The target was the copper chaperone CopZ from Picrophilus oshimae, possibly a single domain of it.

Target sequence: MTKMKVTLKVYGMTCDDCVLHVKKGLEQVGKNVKVSIDGNASLEIDDSIDPYKIPSLEVFSGRYKAQVREIKDE

The binder was an antibody Fv, numbered sequentially along each chain.

Starting heavy and light sequences: VH: QVQLKESGPGLVAPSQSLSITCTVSGFSLTDLNVHWVRQPPGKGLEWLGIIYGLGARRYDSALMSRLSISKDNSKSQVFLKMNSLQSTDTAMYYCASAFVDRFSSMEYWGQGTLVTVSA VL: DVLMTQTPLSLPVSLGDQASISCRSSQILEDVFGYDELEWYLQKPGQSPKLLIYKASDRASGVPDRFSGSGSGTDFTLKISGVEAEDLGVYYCFQGQPRSSTFGGGTQLEIK

The site on the target spanned an acidic loop around D47, a helical stretch including Y52 and K53, and strand residues M4 and V68 to D73. All structures and effects were computed, and none was confirmed by experiment. Each step mutated the best design so far, called the parent.

## Step 1: heavy Y52V/light F33L

Heavy Y52, in CDR-H2, lay against target M4, P51 and Y52, while light F33, in CDR-L1, covered target V29, I49, K53, I54 and L57. The variant's engagement with the target likely faded sharply. No reliable pose emerged. Shrinking both aromatic residues probably removed hydrophobic contact, though their effects could not be separated.

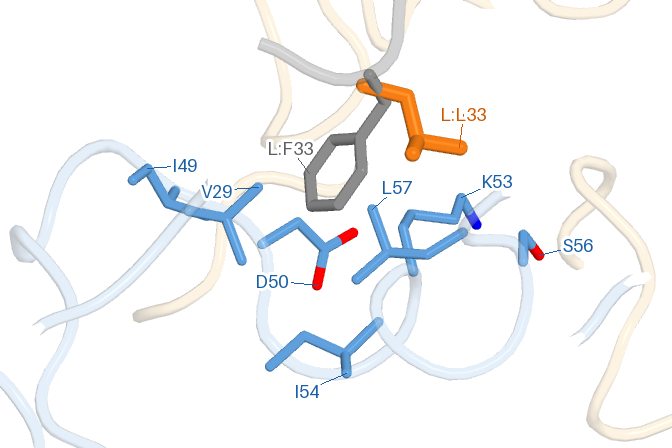
Light F33L near target V29, I49, K53, I54 and L57, with the old side chain gray, the new one orange and target residues blue. Each close-up shows one of several predicted models, with close polar atoms joined by dashes; only those that persist from model to model count as bonds in the text.

## Step 2: heavy N33S/L54D

Heavy N33, in CDR-H1, grazed target Y52. Heavy L54 made a backbone hydrogen bond to that tyrosine and packed against it and target V68 to I71. Predicted affinity went down steeply, and the binder could not be placed confidently. Aspartate may have suited this partly hydrophobic patch poorly, especially near target E70, but N33S could also have contributed.

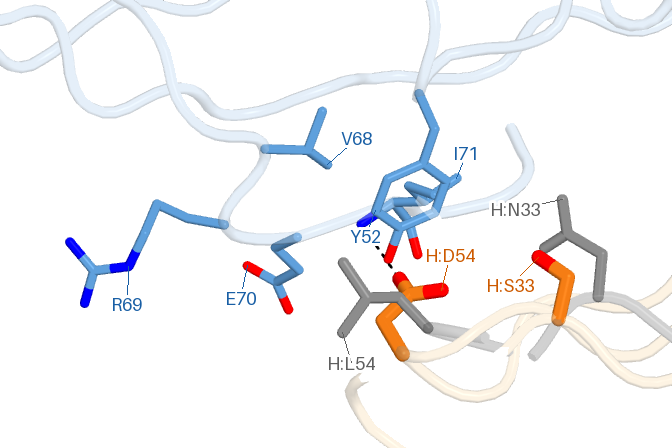
Heavy N33S/L54D with target Y52 and V68 to I71.

## Step 3: light F33P/E37P

Light F33 covered the hydrophobic patch around target I49, and light E37 formed a salt bridge with target K53. With both prolines, modelled affinity fell. Light P33 only brushed target Q28, V29 and L57, light P37 made no lasting contact, and light V32 lost its packing. These losses apparently outweighed new contacts from light D31 and heavy N33.

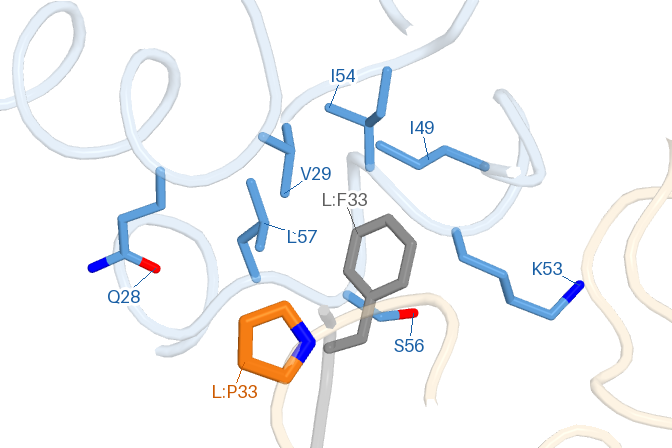
Light F33P with target Q28, V29, I49, K53 and L57.

## Step 4: heavy G53V

Heavy G53, in CDR-H2, only skimmed target Y52. The sequence containing G53V was predicted to bind far more loosely. It gave no dependable pose. A branched side chain may have crowded the site or disfavored a backbone shape that glycine allowed.

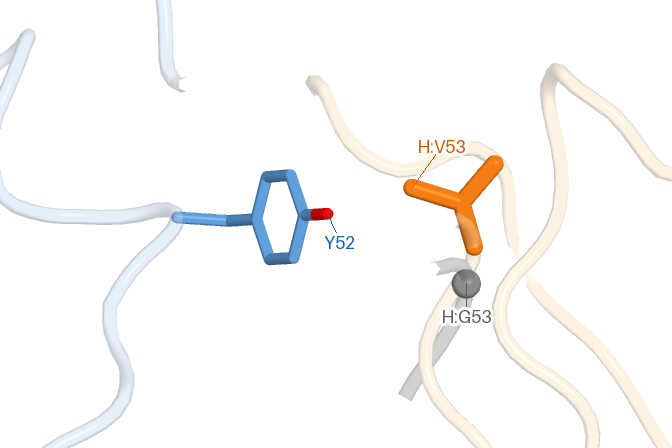
Heavy G53V beside target Y52.

## Step 5: heavy F103Y/S104I

In CDR-H3, heavy F103 rested on target K53, and heavy S104 had no persistent contact. Grafting the pair onto the parent loosened its predicted grip. Heavy Y103 still met target K53, and heavy I104 stayed clear. Light F33 lost target V29, hinting at an indirect disturbance.

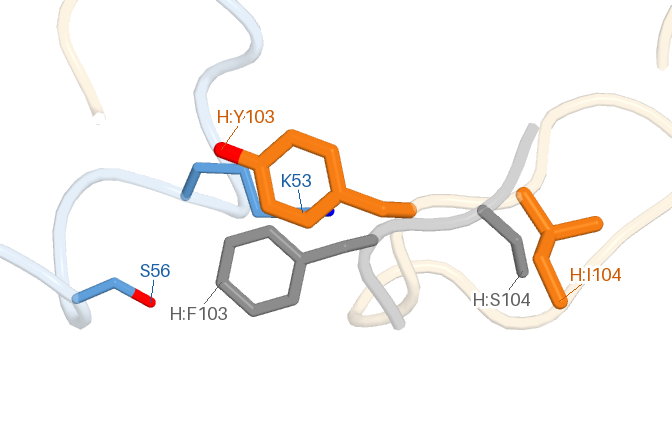
Heavy F103Y/S104I with target K53 and S56.

## Step 6: heavy Y52N/light Y35L

Heavy Y52 contacted target M4, P51 and Y52, while light Y35, in CDR-L1, grazed target S56. The variant's engagement likely faded. The pose shifted: heavy N52 kept target Y52 and hydrogen-bonded to the target V68 backbone, while light L35 had no steady partner. Heavy L54 traded target Y52 and V68 for Q67, apparently a poorer arrangement.

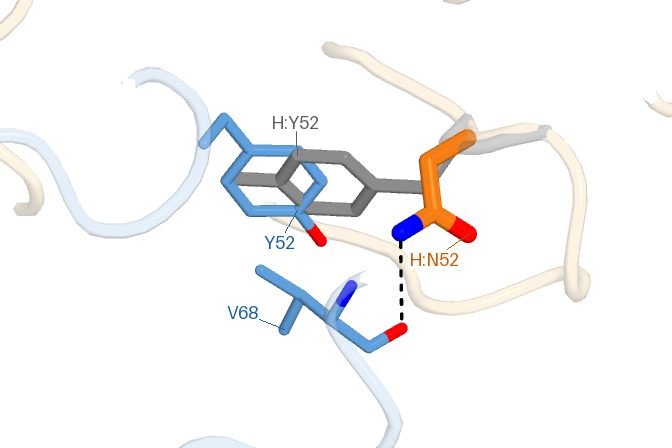
Heavy Y52N with target Y52 and V68, the old binder overlaid on the new pose.

## Step 7: heavy Y52W/light E30L

Heavy Y52 again started against target M4, P51 and Y52, and light E30, in CDR-L1, had no stable contact. Predicted affinity went up, and the variant became the parent. Heavy W52 kept the same partners and light L30 stayed off the target, while heavy R57 lost a backbone hydrogen bond to target D73. The broader indole plausibly covered the patch better, although E30L could have helped indirectly.

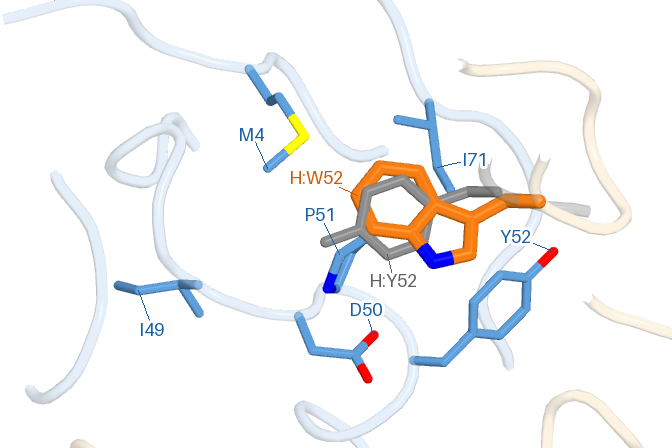
Heavy Y52W with target M4, P51, Y52 and I71.

## Step 8: heavy R58H

Heavy R58, in CDR-H2, leaned on target M4 and formed a salt bridge with target D73. With R58H, computed affinity fell sharply. No trustworthy pose remained. Histidine, shorter and mostly neutral, probably could not replace the charge pair.

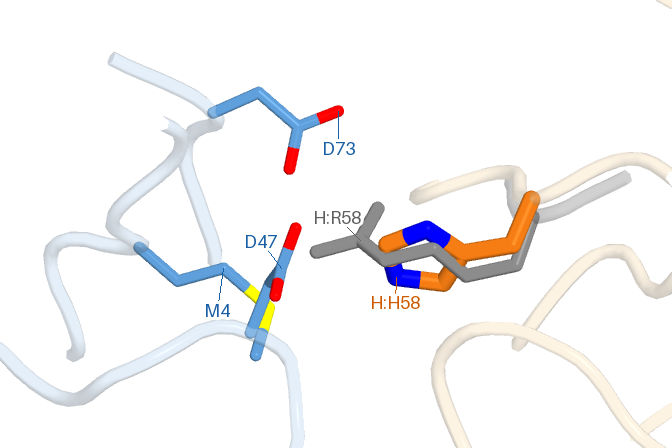
Heavy R58H with target M4, D47 and D73.

## Step 9: heavy R58P/light V32Y

Heavy R58 held target M4 and D73, and light V32, in CDR-L1, touched target V29 and I49. This sequence was predicted to bind much more loosely, and its placement was uncertain. Proline removed the positive charge, as histidine largely had, so the tyrosine's own effect remained unknown.

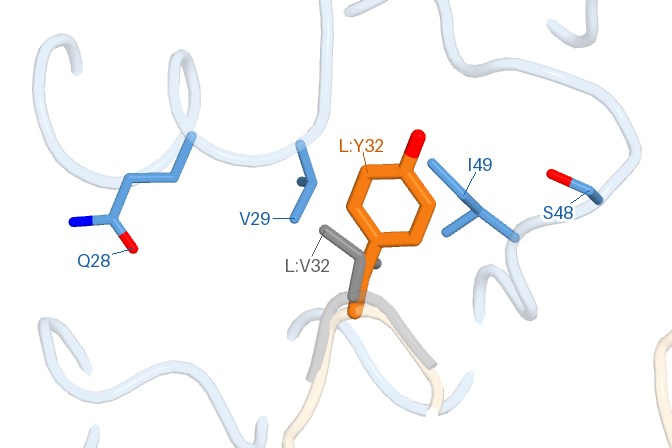
Light V32Y with target Q28, V29, S48 and I49.

## Step 10: light Y35F

Light Y35 made only glancing contact with target S56. Grafting Y35F onto the parent improved its predicted grip, and the mutation was kept. Light F35 packed against target K53 and S56; losing the hydroxyl may have let the ring settle closer. Heavy W52, R58 and F103 gained contacts with target D50, D47 and Y52, respectively, while heavy R58 lost target M4 and light V32 lost target I49.

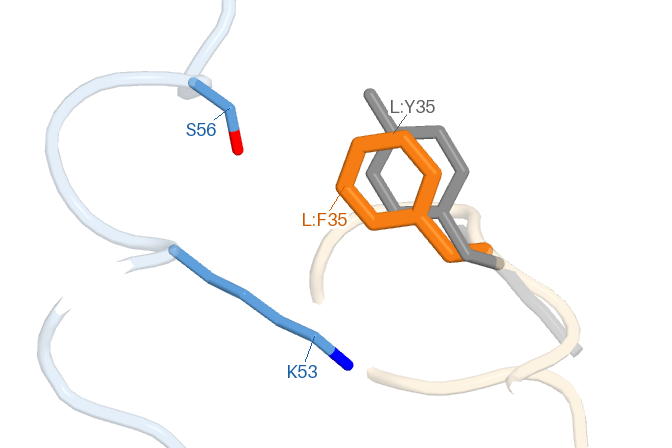
Light Y35F with target K53 and S56.

## Step 11: heavy V100P

Heavy V100, in CDR-H3, sat against target Y52. The V100P variant's engagement likely faded greatly. Proline retained that contact, but light F35 lost target K53. Such modest changes did not explain the size of the drop; an altered loop backbone was one possibility.

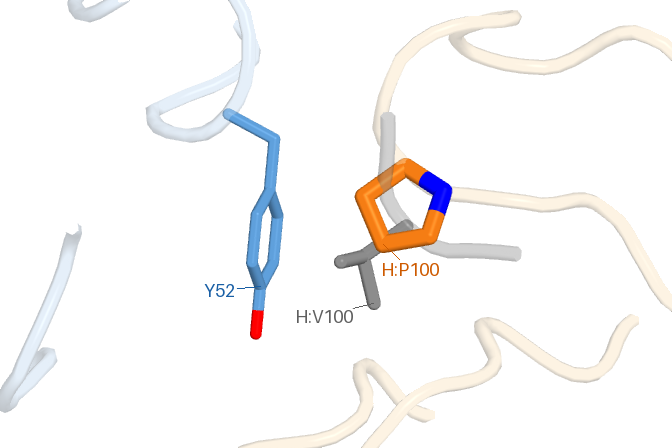
Heavy V100P beside target Y52.

## Step 12: heavy A56I

Heavy A56, in CDR-H2, touched target I71. Predicted affinity for A56I went up, making it the new parent. Isoleucine met the same residue, presumably with more hydrophobic surface. Heavy W52 also reached target I71, and light P98 reached target I49, although contacts with target D47, D50 and R69 were lost.

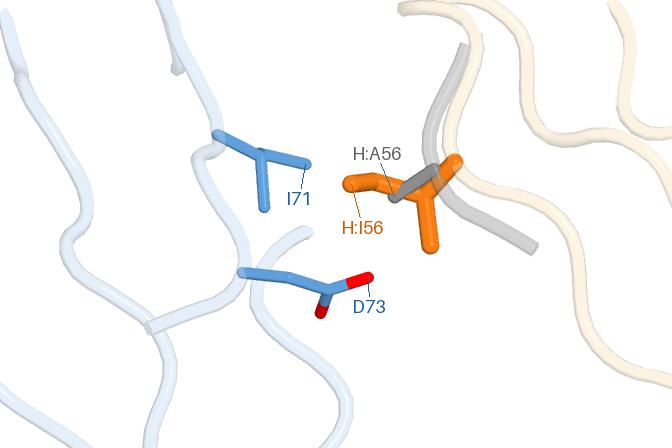
Heavy A56I with target I71 and D73.

## Step 13: heavy R58Y

Heavy R58 now engaged the target through its salt bridge with D73. With R58Y, modelled affinity fell steeply. Tyrosine hydrogen-bonded to target D73, and light R99 gained packing on target D47. A neutral hydrogen bond seemingly could not substitute for charge, consistent with both earlier replacements here.

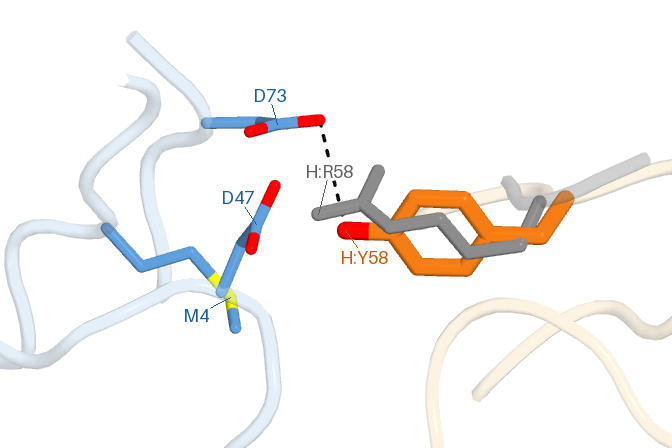
Heavy R58Y with target M4, D47 and D73.

## Step 14: heavy F103N

Heavy F103 lay along target K53. The sequence containing F103N was predicted to bind about as tightly as the parent, which was retained. Asparagine hardly reached the lysine, suggesting that the ring had contributed little.

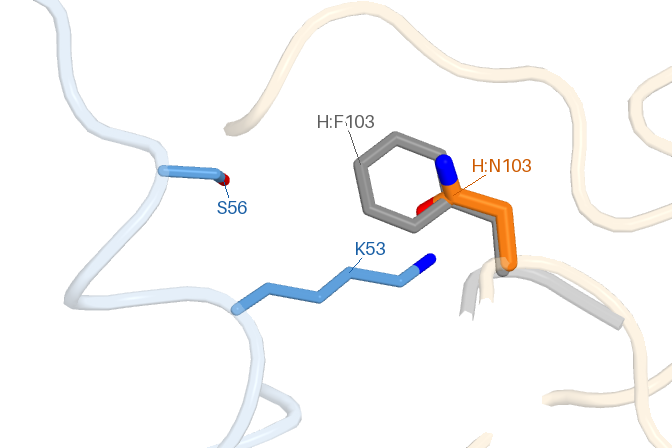
Heavy F103N with target K53 and S56.

## Step 15: heavy W52F

Heavy W52 spanned target M4, P51, Y52 and I71. Grafting W52F onto the parent greatly loosened its predicted grip. Phenylalanine kept only target Y52, though light R99 gained packing on target D47. The smaller ring apparently could not bridge the helix and neighboring strands.

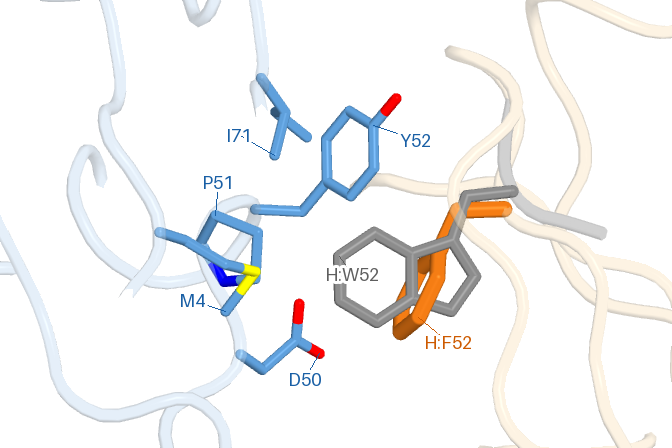
Heavy W52F with target M4, P51, Y52 and I71.

## Step 16: heavy W52L/R102G

Heavy W52 covered that same patch, while heavy R102, in CDR-H3, had no consistent contact. The variant's engagement likely remained about steady, and the parent stayed. Like phenylalanine, leucine kept only target Y52, and light R99 again met target D47. However, heavy G102 made a backbone hydrogen bond to target K53. This may have offset the lost packing, but neither mutation was tested alone.

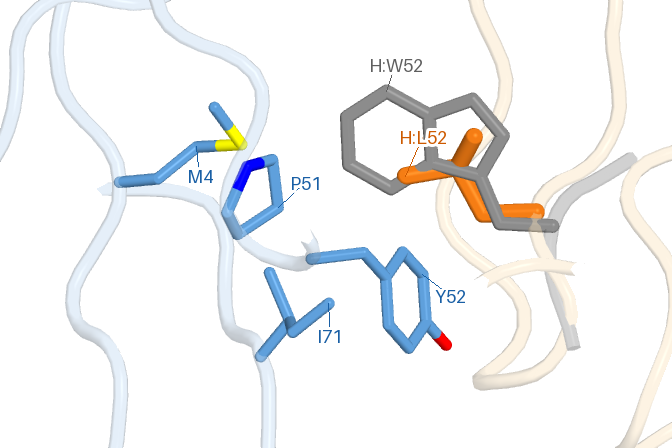
Heavy W52L with target M4, P51, Y52 and I71.

## Step 17: heavy N33H/M106L

Heavy N33 grazed target Y52, and heavy M106, in CDR-H3, had no regular contact. Predicted affinity went up, and both mutations were kept. Heavy H33 packed on target Y52, heavy L106 stayed off the target, and heavy L54 regained target R69. Contact between the histidine and tyrosine rings was a plausible cause, though an indirect effect of M106L remained possible.

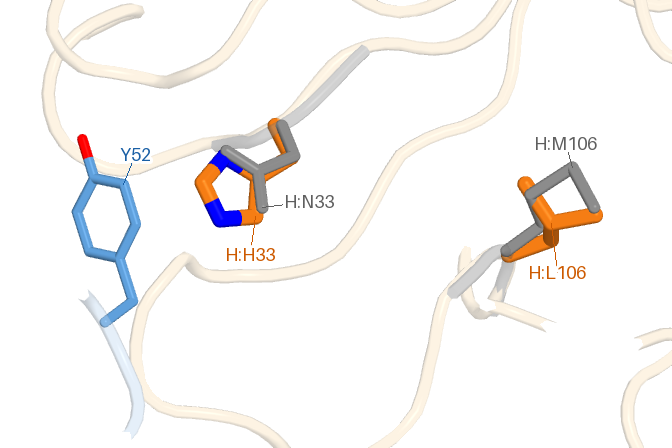
Heavy N33H/M106L with target Y52.

## What the predictions favored

The best design carried heavy N33H/Y52W/A56I/M106L and light E30L/Y35F. Its interface was modelled confidently, and its predicted binding was far better than at the start.

Final heavy and light sequences: VH: QVQLKESGPGLVAPSQSLSITCTVSGFSLTDLHVHWVRQPPGKGLEWLGIIWGLGIRRYDSALMSRLSISKDNSKSQVFLKMNSLQSTDTAMYYCASAFVDRFSSLEYWGQGTLVTVSA VL: DVLMTQTPLSLPVSLGDQASISCRSSQILLDVFGFDELEWYLQKPGQSPKLLIYKASDRASGVPDRFSGSGSGTDFTLKISGVEAEDLGVYYCFQGQPRSSTFGGGTQLEIK

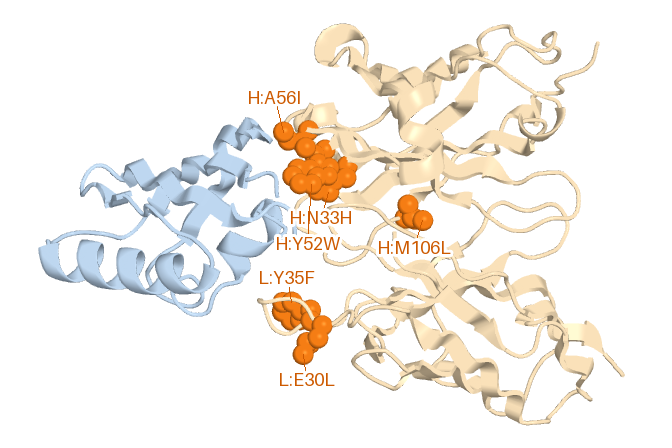
The final complex, with the target pale blue, the binder pale orange and side chains that differ from the start as orange spheres.

The predictions favored surrounding target Y52 with rings and hydrophobic side chains, here heavy H33, W52, L54 and V100. Tryptophan at heavy 52 also reached target M4, P51 and I71, and isoleucine suited heavy 56 better than alanine. On the light chain, F33 covered the hydrophobic patch around target I49, and phenylalanine outperformed tyrosine at 35.

Complementary charges flanked this packing. Every variant lacking heavy R58, the partner of target D73, fared far worse. Light D31 and E37 paired with target K53, and light R99 with target D46 and D47, although none was mutated alone.

The models argued against valine at heavy G53, proline at heavy V100 and, from paired mutations only, aspartate at heavy L54 or disruption of light F33 and E37. Smaller residues at heavy 52 were disfavored, except for leucine accompanied by heavy R102G. The ring at heavy 103 appeared dispensable.